Single changes to a nanobody against a DUF2019 domain-containing protein

The target was a DUF2019 domain-containing protein from Bacteroidota, and the binder was a nanobody.

Target sequence: MTKRLEISRTEIEEKFLQHSVQHGVLYVNGDYKKANKLHKELHNLYNHAKEQREEELFSEMLDNPDEYVKLWAAIFTLKSKPDIAENILKKLSTNSKVKMTASATLHLWKEGKLELLL

Starting nanobody: QVQLQESGGGLVAAGGSLRLSCAASGNVDLILIMGWYRQAPGKERELVASINSGGSTGYADSVKGRFTISRDNAKNTVYLAMASLKPEDTAVYYCAAKLFTAPNLEARGERDYHYWGQGTQVTVSS

Computed backbone of the complex, before any changes:
């Protein structure tokens, strides 16, 4: 039985922004070991936000100009606002530096196979 | 969508060899990892071998030195060459694929694989 520390909405936002961008940079540079560590941190941050009923902060970031932030924000918005998140993923999948990941994510989501967030 | 079709199974005498094939179709450009799993009667499904898009391979200890996984990118097909077969290799063999996603770039277990074939039977007689 593990007791988790509560974190403020502002801290969630700051860590999300930092980790999503850093994850993208590490992924492009081929540092998959470090990228996977950040993936785990992002997943934990998502769960914290859900437990604290702060997950709307992710949908508020869908307009962020950074494509890595947009990607992660859309992923974390899929359950709460699927129509909006799917549209963002569609746009990212056609013309962005994250197009492969956006396309795979959208396909798996529509097939009910995006298990890590469900 | 990705569809996976296994072939190459059958009956073989102990000490013999077989080569399994897994042809992938659909959104094959999105595949990050392909793997072979097997399930013997009354046992849980277990990983046999895996290969990622960069060519790195992994093997279960029970098959190291006897089995070789390989890939033909032009045919979108993954192979499992099985040599020195033993009766304990008898199982249904399944092909599995994991797509590129931002959440996770490795497969830690069978739950991380997104698509599965229908399986092909391998039977090794004494």
């Amino acid at each position: 039985m593990t007791k988790r520390l509560e974190i403020s909405r502002t801290e969630i936002e700051e860590k999300f922004l930092q980790h999503s961008v850093q994850h993208g940079v590490l992924y492009v540079n081929g540092d998959y070991k470090k990228a996977n560590k950040l993936h785990k941190e992002l997943h934990n941050l998502y769960n914290h936000a859900k437990e604290q009923r702060e997950e709307e902060l992710f949908s508020e970031m869908l307009d962020n100009p950074d494509e890595y932030v947009k990607l992660w924000a859309a992923i974390f918005t899929l359950k709460s606002k699927p129509d909006i998140a799917e549209n963002i993923l569609k746009k990212l999948s056609t013309n962005s530096k994250v197009k492969m990941t956006a396309s795979a994510t959208l396909h798996l989501w529509k097939e009910g196979k995006l298990e890590l967030l469900l | 969508q990705v569809q996976l079709q296994e072939s190459g199974g059958g009956l073989v005498a102990a000490g013999g060899s077989l080569r399994l094939s897994c042809a992938a179709s659909g959104n094959v450009d999105l595949i990050l990892i392909m793997g072979w799993y097997r399930q013997a009667p009354g046992k849980e499904r277990e990983l046999v071998a895996s290969i990622n898009s960069g060519g790195s391979t992994g093997y279960a200890d029970s098959v190291k030195g006897r089995f070789t996984i390989s890939r033909d990118n032009a045919k979108n097909t993954v192979y499992l060459a099985m040599a020195s077969l033993k009766p304990e290799d008898t199982a249904v063999y399944y092909c599995a694929a994991k797509l590129f996603t931002a959440p996770n770039l490795e497969a830690r277990g069978e739950r991380d694989y997104h698509y599965w074939g229908q399986g092909t039977q391998v039977t090794v007689s004494s």

The structures described here were modelled and the effects on binding were computed from them; none has been tested by experiment.

The first variant carried L32F, in CDR1 of the nanobody (residues are numbered sequentially along each chain). The change was predicted to leave binding about the same, so the starting design remained the current lead. L32 had made no steady contact with the target, whereas F32 rested against the target's Y32. The new ring contact was plausible between two aromatic residues, but it evidently added little to the prediction.

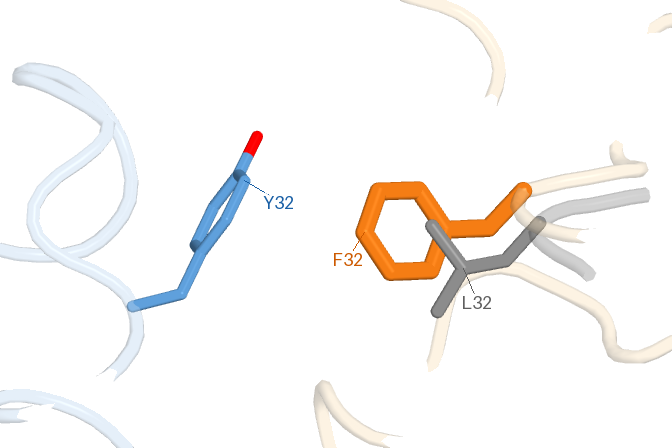
L32F beside the target's Y32, with the old side chain in gray, the new one in orange and the target in blue. Each close-up shows one of several predicted models, with close polar atoms joined by dashes; the text counts only contacts that most of the models share.

The next variant carried L30Y, also in CDR1, and was predicted to weaken binding; the current lead was kept. L30 had sat against the target's A104, a small nonpolar residue on a helix. Y30 could not be placed reliably in the model. A likely reason is that tyrosine, being bulkier and partly polar, suited this small nonpolar contact less well than leucine.

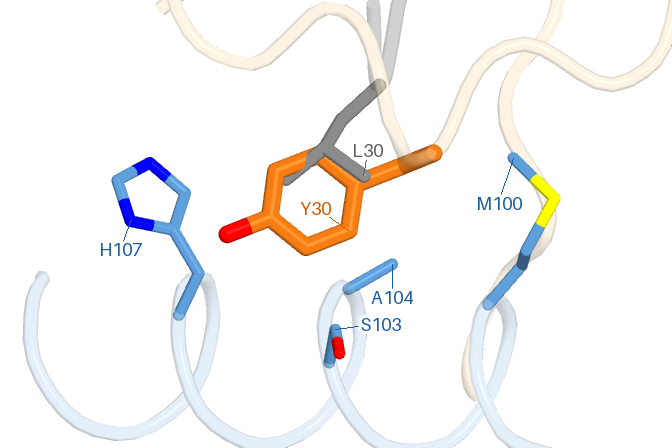
L30Y near the target's M100, S103, A104 and H107.

N104S changed a residue in CDR3, and the modelled interface deteriorated, so the lead did not change. In the lead, the binder's N104 lay against the target's H39. No dependable position was found for S104. Serine is polar like asparagine but shorter, and the lost reach may have cost the contact with H39.

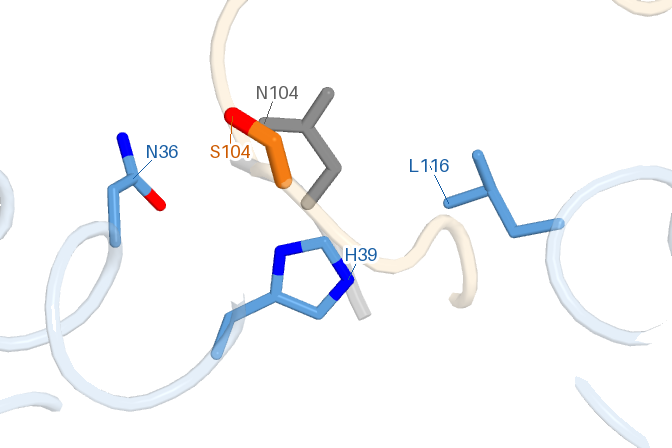
N104S, with the variant laid onto the earlier design's pose, near the target's N36, H39 and L116.

R111N, towards the end of CDR3, was expected to hurt binding and was not carried forward. The contact at stake was slight: R111 only grazed the target's E115, and the placement of N111 was uncertain. Asparagine removed a positive charge close to an acidic residue, which may account for part of the loss, although so light a contact explains it only weakly.

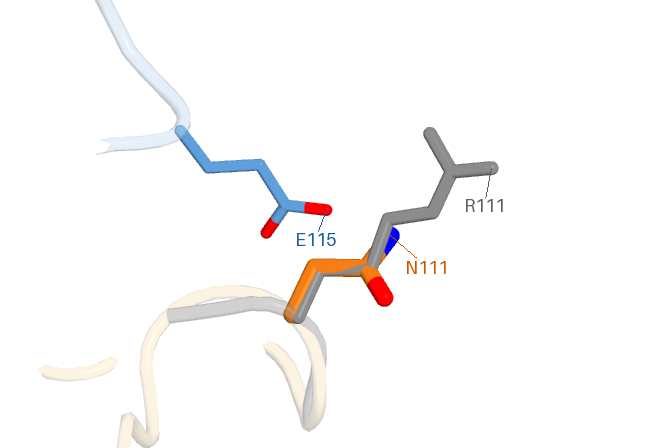
R111N, with the variant laid onto the earlier design's pose, near the target's E115.

L30T returned to CDR1 and was predicted to diminish binding, leaving the lead as it was. The leucine's contact with the target's A104 was again the one affected, and T30 had no trustworthy placement. Threonine is shorter than leucine and carries a hydroxyl group, so it probably offered less nonpolar surface to the alanine.

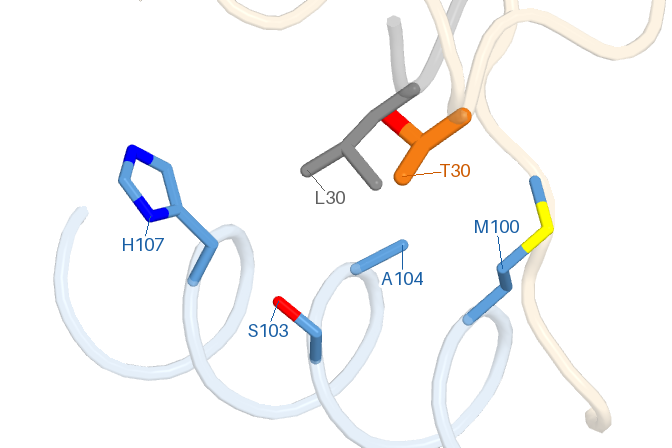
L30T near the target's M100, S103, A104 and H107.

L30N tested a more strongly polar side chain at the same position. This variant, too, was predicted to weaken binding, and the lead stood. The model gave no reliable position for N30 in place of the leucine that had covered the target's A104. An amide group is a poor match for a nonpolar neighbour, which is the simplest explanation.

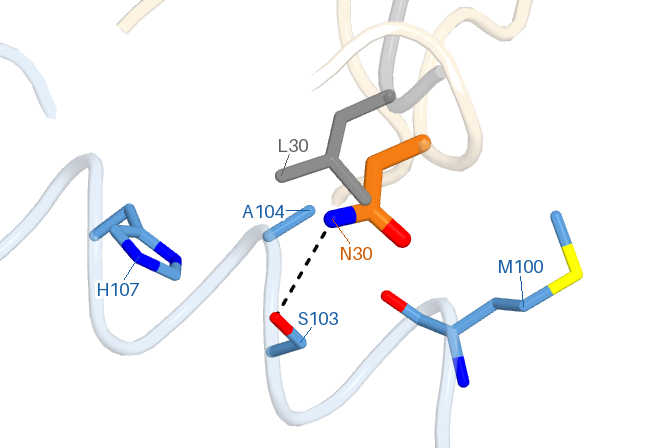
L30N near the target's M100, S103, A104 and H107.

F100K replaced an aromatic residue in CDR3 with a charged one, and it was predicted to strengthen binding. The variant became the current lead. F100 had packed against the target's Y27; K100 made only light contact with the target's Y27, M100, T101 and A104. Elsewhere, the binder's own T101 gained a contact with the target's A104. The contacts at position 100 do not readily explain the gain, though a long, charged side chain may simply have been more at ease than a ring at a place where it was only lightly held.

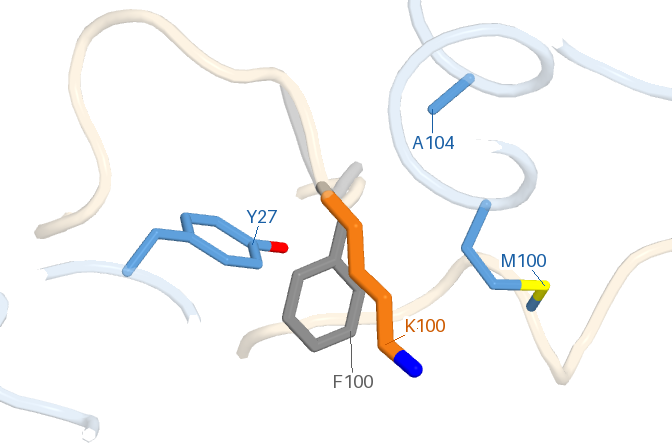
F100K near the target's Y27, M100 and A104.

Y115L, at the end of CDR3, was predicted to weaken binding greatly, and K100 was retained in an otherwise unchanged lead. Y115 had packed against the target's L108 and formed a hydrogen bond to the target's E111 through its side chain. L115 could not be placed with confidence. Leucine is nonpolar and cannot form a side-chain hydrogen bond, so the loss of that bond to E111 is a likely cause.

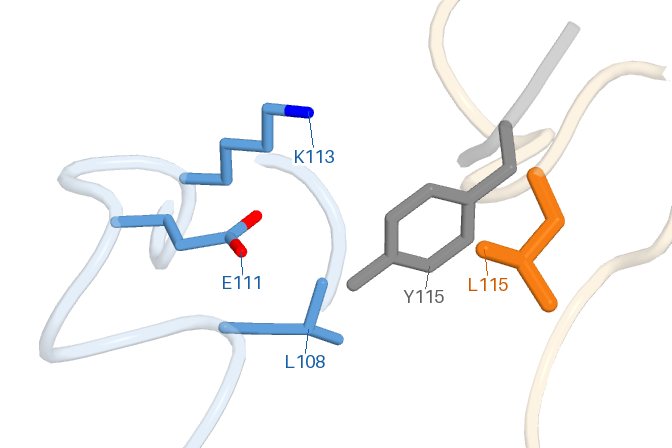
Y115L near the target's L108, E111 and K113.

L30F brought a larger nonpolar side chain to position 30, and the modelled interface deteriorated badly. The lead was not replaced. In this lead, L30 touched the target's M100, S103, A104 and H107, but F30 kept only A104. The binder's L99 and T101 also lost their contacts with A104. The phenylalanine was probably too bulky to share this small patch with its neighbours.

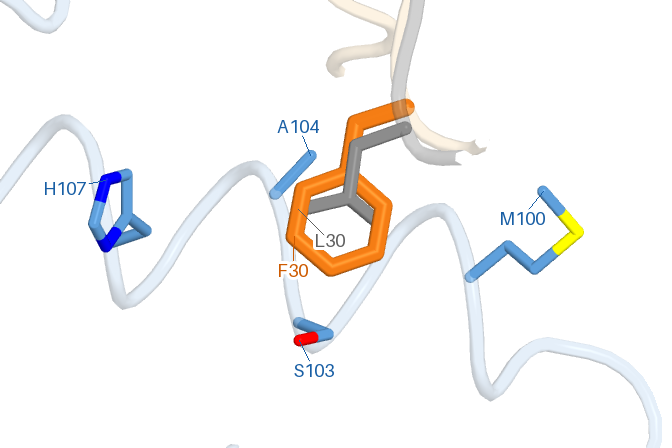
L30F near the target's M100, S103, A104 and H107.

P103S, in CDR3, was predicted to boost binding by a large margin and was carried forward into the current lead. P103 had packed against the target's H39, W72 and L117, while S103 retained only H39. In compensation, the binder's Q1 and Y115 both packed against the target's E111, and Q1 also formed a backbone hydrogen bond to it; the binder's T101 lost its contact with A104. The small, polar serine may suit the neighbourhood of the histidine, but the contacts at position 103 itself shrank and do not account for so large a gain.

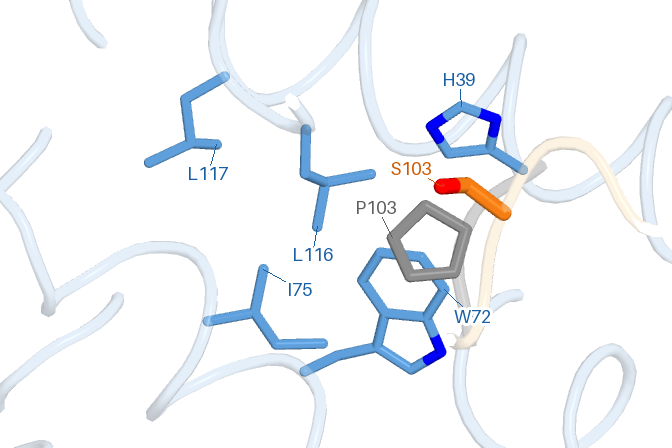
P103S near the target's H39, W72, I75, L116 and L117.

L32Y revisited CDR1 in the new lead and was expected to hurt binding, so L32 was kept. Both the leucine and the tyrosine packed against the target's Y32, and the binder's K100 gained a contact with the target's Y27. These contacts do not explain the decline. Since phenylalanine had been roughly neutral here in the starting design, the added hydroxyl group is a possible culprit, but the two changes were tried in different backgrounds.

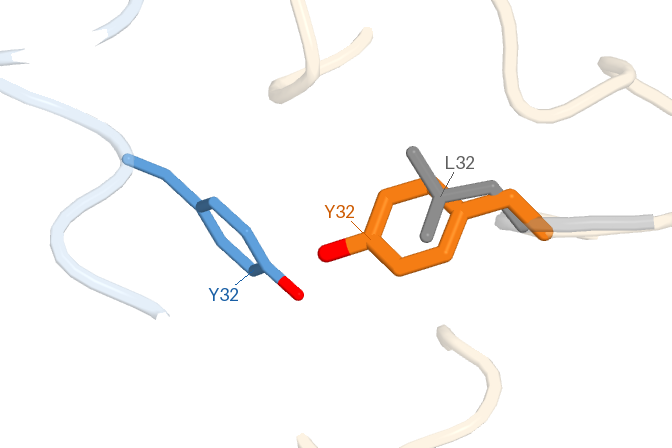
L32Y beside the target's Y32.

A102P, in CDR3, was predicted to strengthen binding, and proline joined the current lead. A102 had packed against the target's W72 and formed a backbone hydrogen bond to the target's H23. P102 preserved both interactions and extended its packing to the target's I75 and T101, while the binder's T101 regained its contact with A104. Proline's larger nonpolar surface probably filled this area better than alanine's single methyl group.

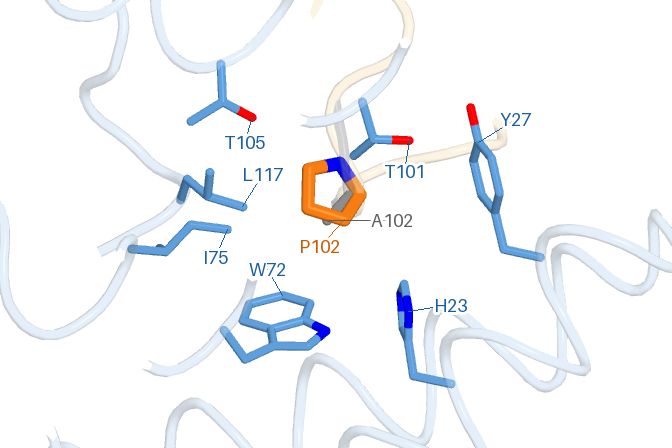
A102P near the target's H23, Y27, W72, I75, T101, T105 and L117.

L99V made a small cut to a nonpolar side chain in CDR3, yet it was predicted to diminish binding severely, and the lead was retained. L99 had packed firmly against the target's A104 and L108; V99 only brushed them. Contacts from the binder's Q1, L30 and T101 were lost as well, although P102 gained one with the target's L71. The shorter valine probably could not fill the space that leucine had occupied.

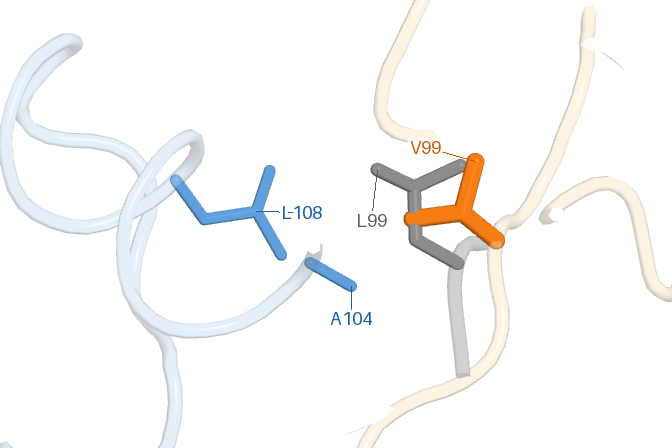
L99V near the target's A104 and L108.

K100Y put an aromatic ring back at position 100, and the modelled interface deteriorated. K100 therefore stayed in the lead. The lysine's light contacts with the target's Y27, M100, T101 and A104 gave way to packing against M100 alone, and the binder's T101 lost its contact with A104. As with the original phenylalanine, a bulky ring seemed less suitable here than the flexible, charged lysine.

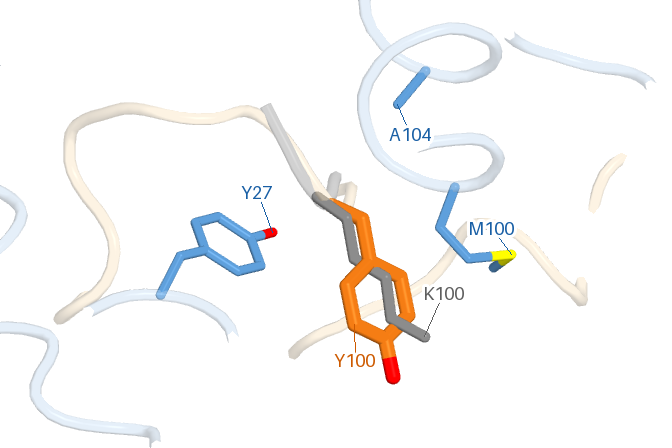
K100Y near the target's Y27, M100 and A104.

L105K, in the middle of CDR3, was predicted to weaken binding and was not adopted. L105 had packed against the target's Y27, Y32 and N36 and formed a backbone hydrogen bond to N36. K105 kept that bond but lost all the packing. The binder's T101 gained a backbone hydrogen bond to Y27 and lost its contact with A104. A charged side chain was probably a poor substitute for leucine beside two aromatic residues.

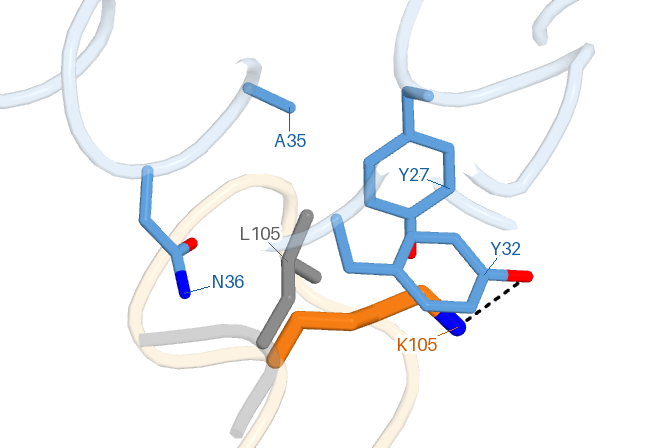
L105K near the target's Y27, Y32, A35 and N36.

L105S placed a small polar residue at the same position, and it too was expected to hurt binding; the lead was unchanged. S105 still touched the target's Y27 and Y32 and kept the backbone hydrogen bond to N36, but its packing against N36 was gone. The binder's T101 again gained a backbone hydrogen bond to Y27. Serine's smaller, less nonpolar surface probably made the remaining contacts weaker.

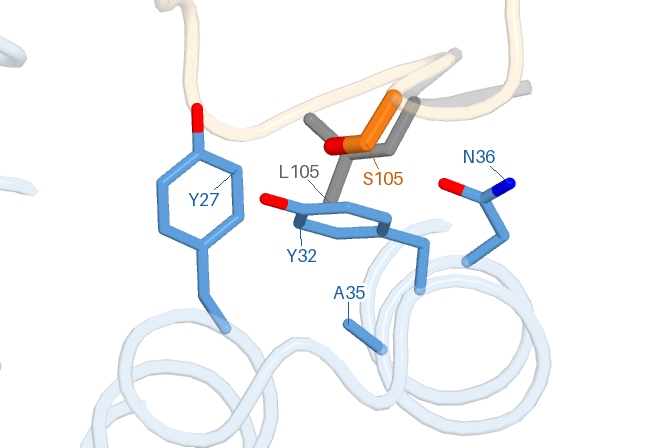
L105S near the target's Y27, Y32, A35 and N36.

The best design overall was thus the starting nanobody with F100K+P103S+A102P, which was predicted to bind far better than the start and whose interface was modelled with confidence.

Final nanobody: QVQLQESGGGLVAAGGSLRLSCAASGNVDLILIMGWYRQAPGKERELVASINSGGSTGYADSVKGRFTISRDNAKNTVYLAMASLKPEDTAVYYCAAKLKTPSNLEARGERDYHYWGQGTQVTVSS

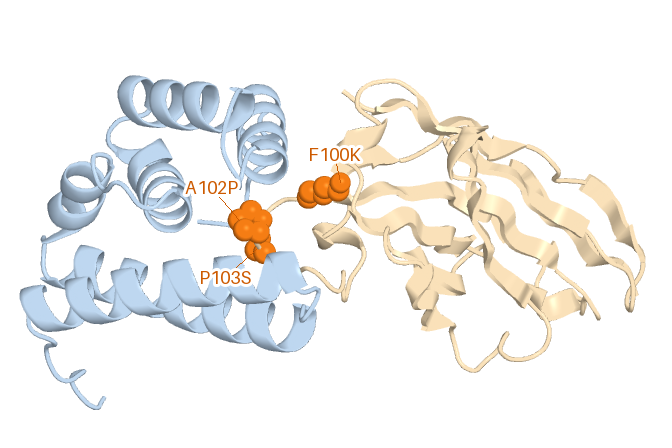
The whole final complex, with the target in pale blue, the nanobody in pale orange and the side chains that differ from the start shown as orange spheres.

Taken together, the predictions favored a binder with leucines at three positions. L30 and L99 met the target's helix around M100, S103, A104 and L108, and L105 met Y27, Y32 and N36. Polar replacements at 30 and 105 were unfavorable, as were a larger ring at 30 and a shorter valine at 99. Y115 appeared to need both its ring, against L108, and its hydrogen bond to E111; leucine supplied neither reliably.

Elsewhere in CDR3, the predictions favored proline over alanine at 102, beside W72 and I75, and serine over proline at 103, near H39, although the reason for the latter remained unclear. At 100, lysine was preferred to either aromatic residue tried, despite its light contacts. N104 and R111 were best left alone, on the evidence of one replacement each. At 32, leucine sufficed: phenylalanine brought no clear change and tyrosine was unfavorable. For this target, then, the predictions advise against polar side chains on the nonpolar helix patch, against bulky rings at 30 and 100, and against giving up the tyrosine that reaches E111.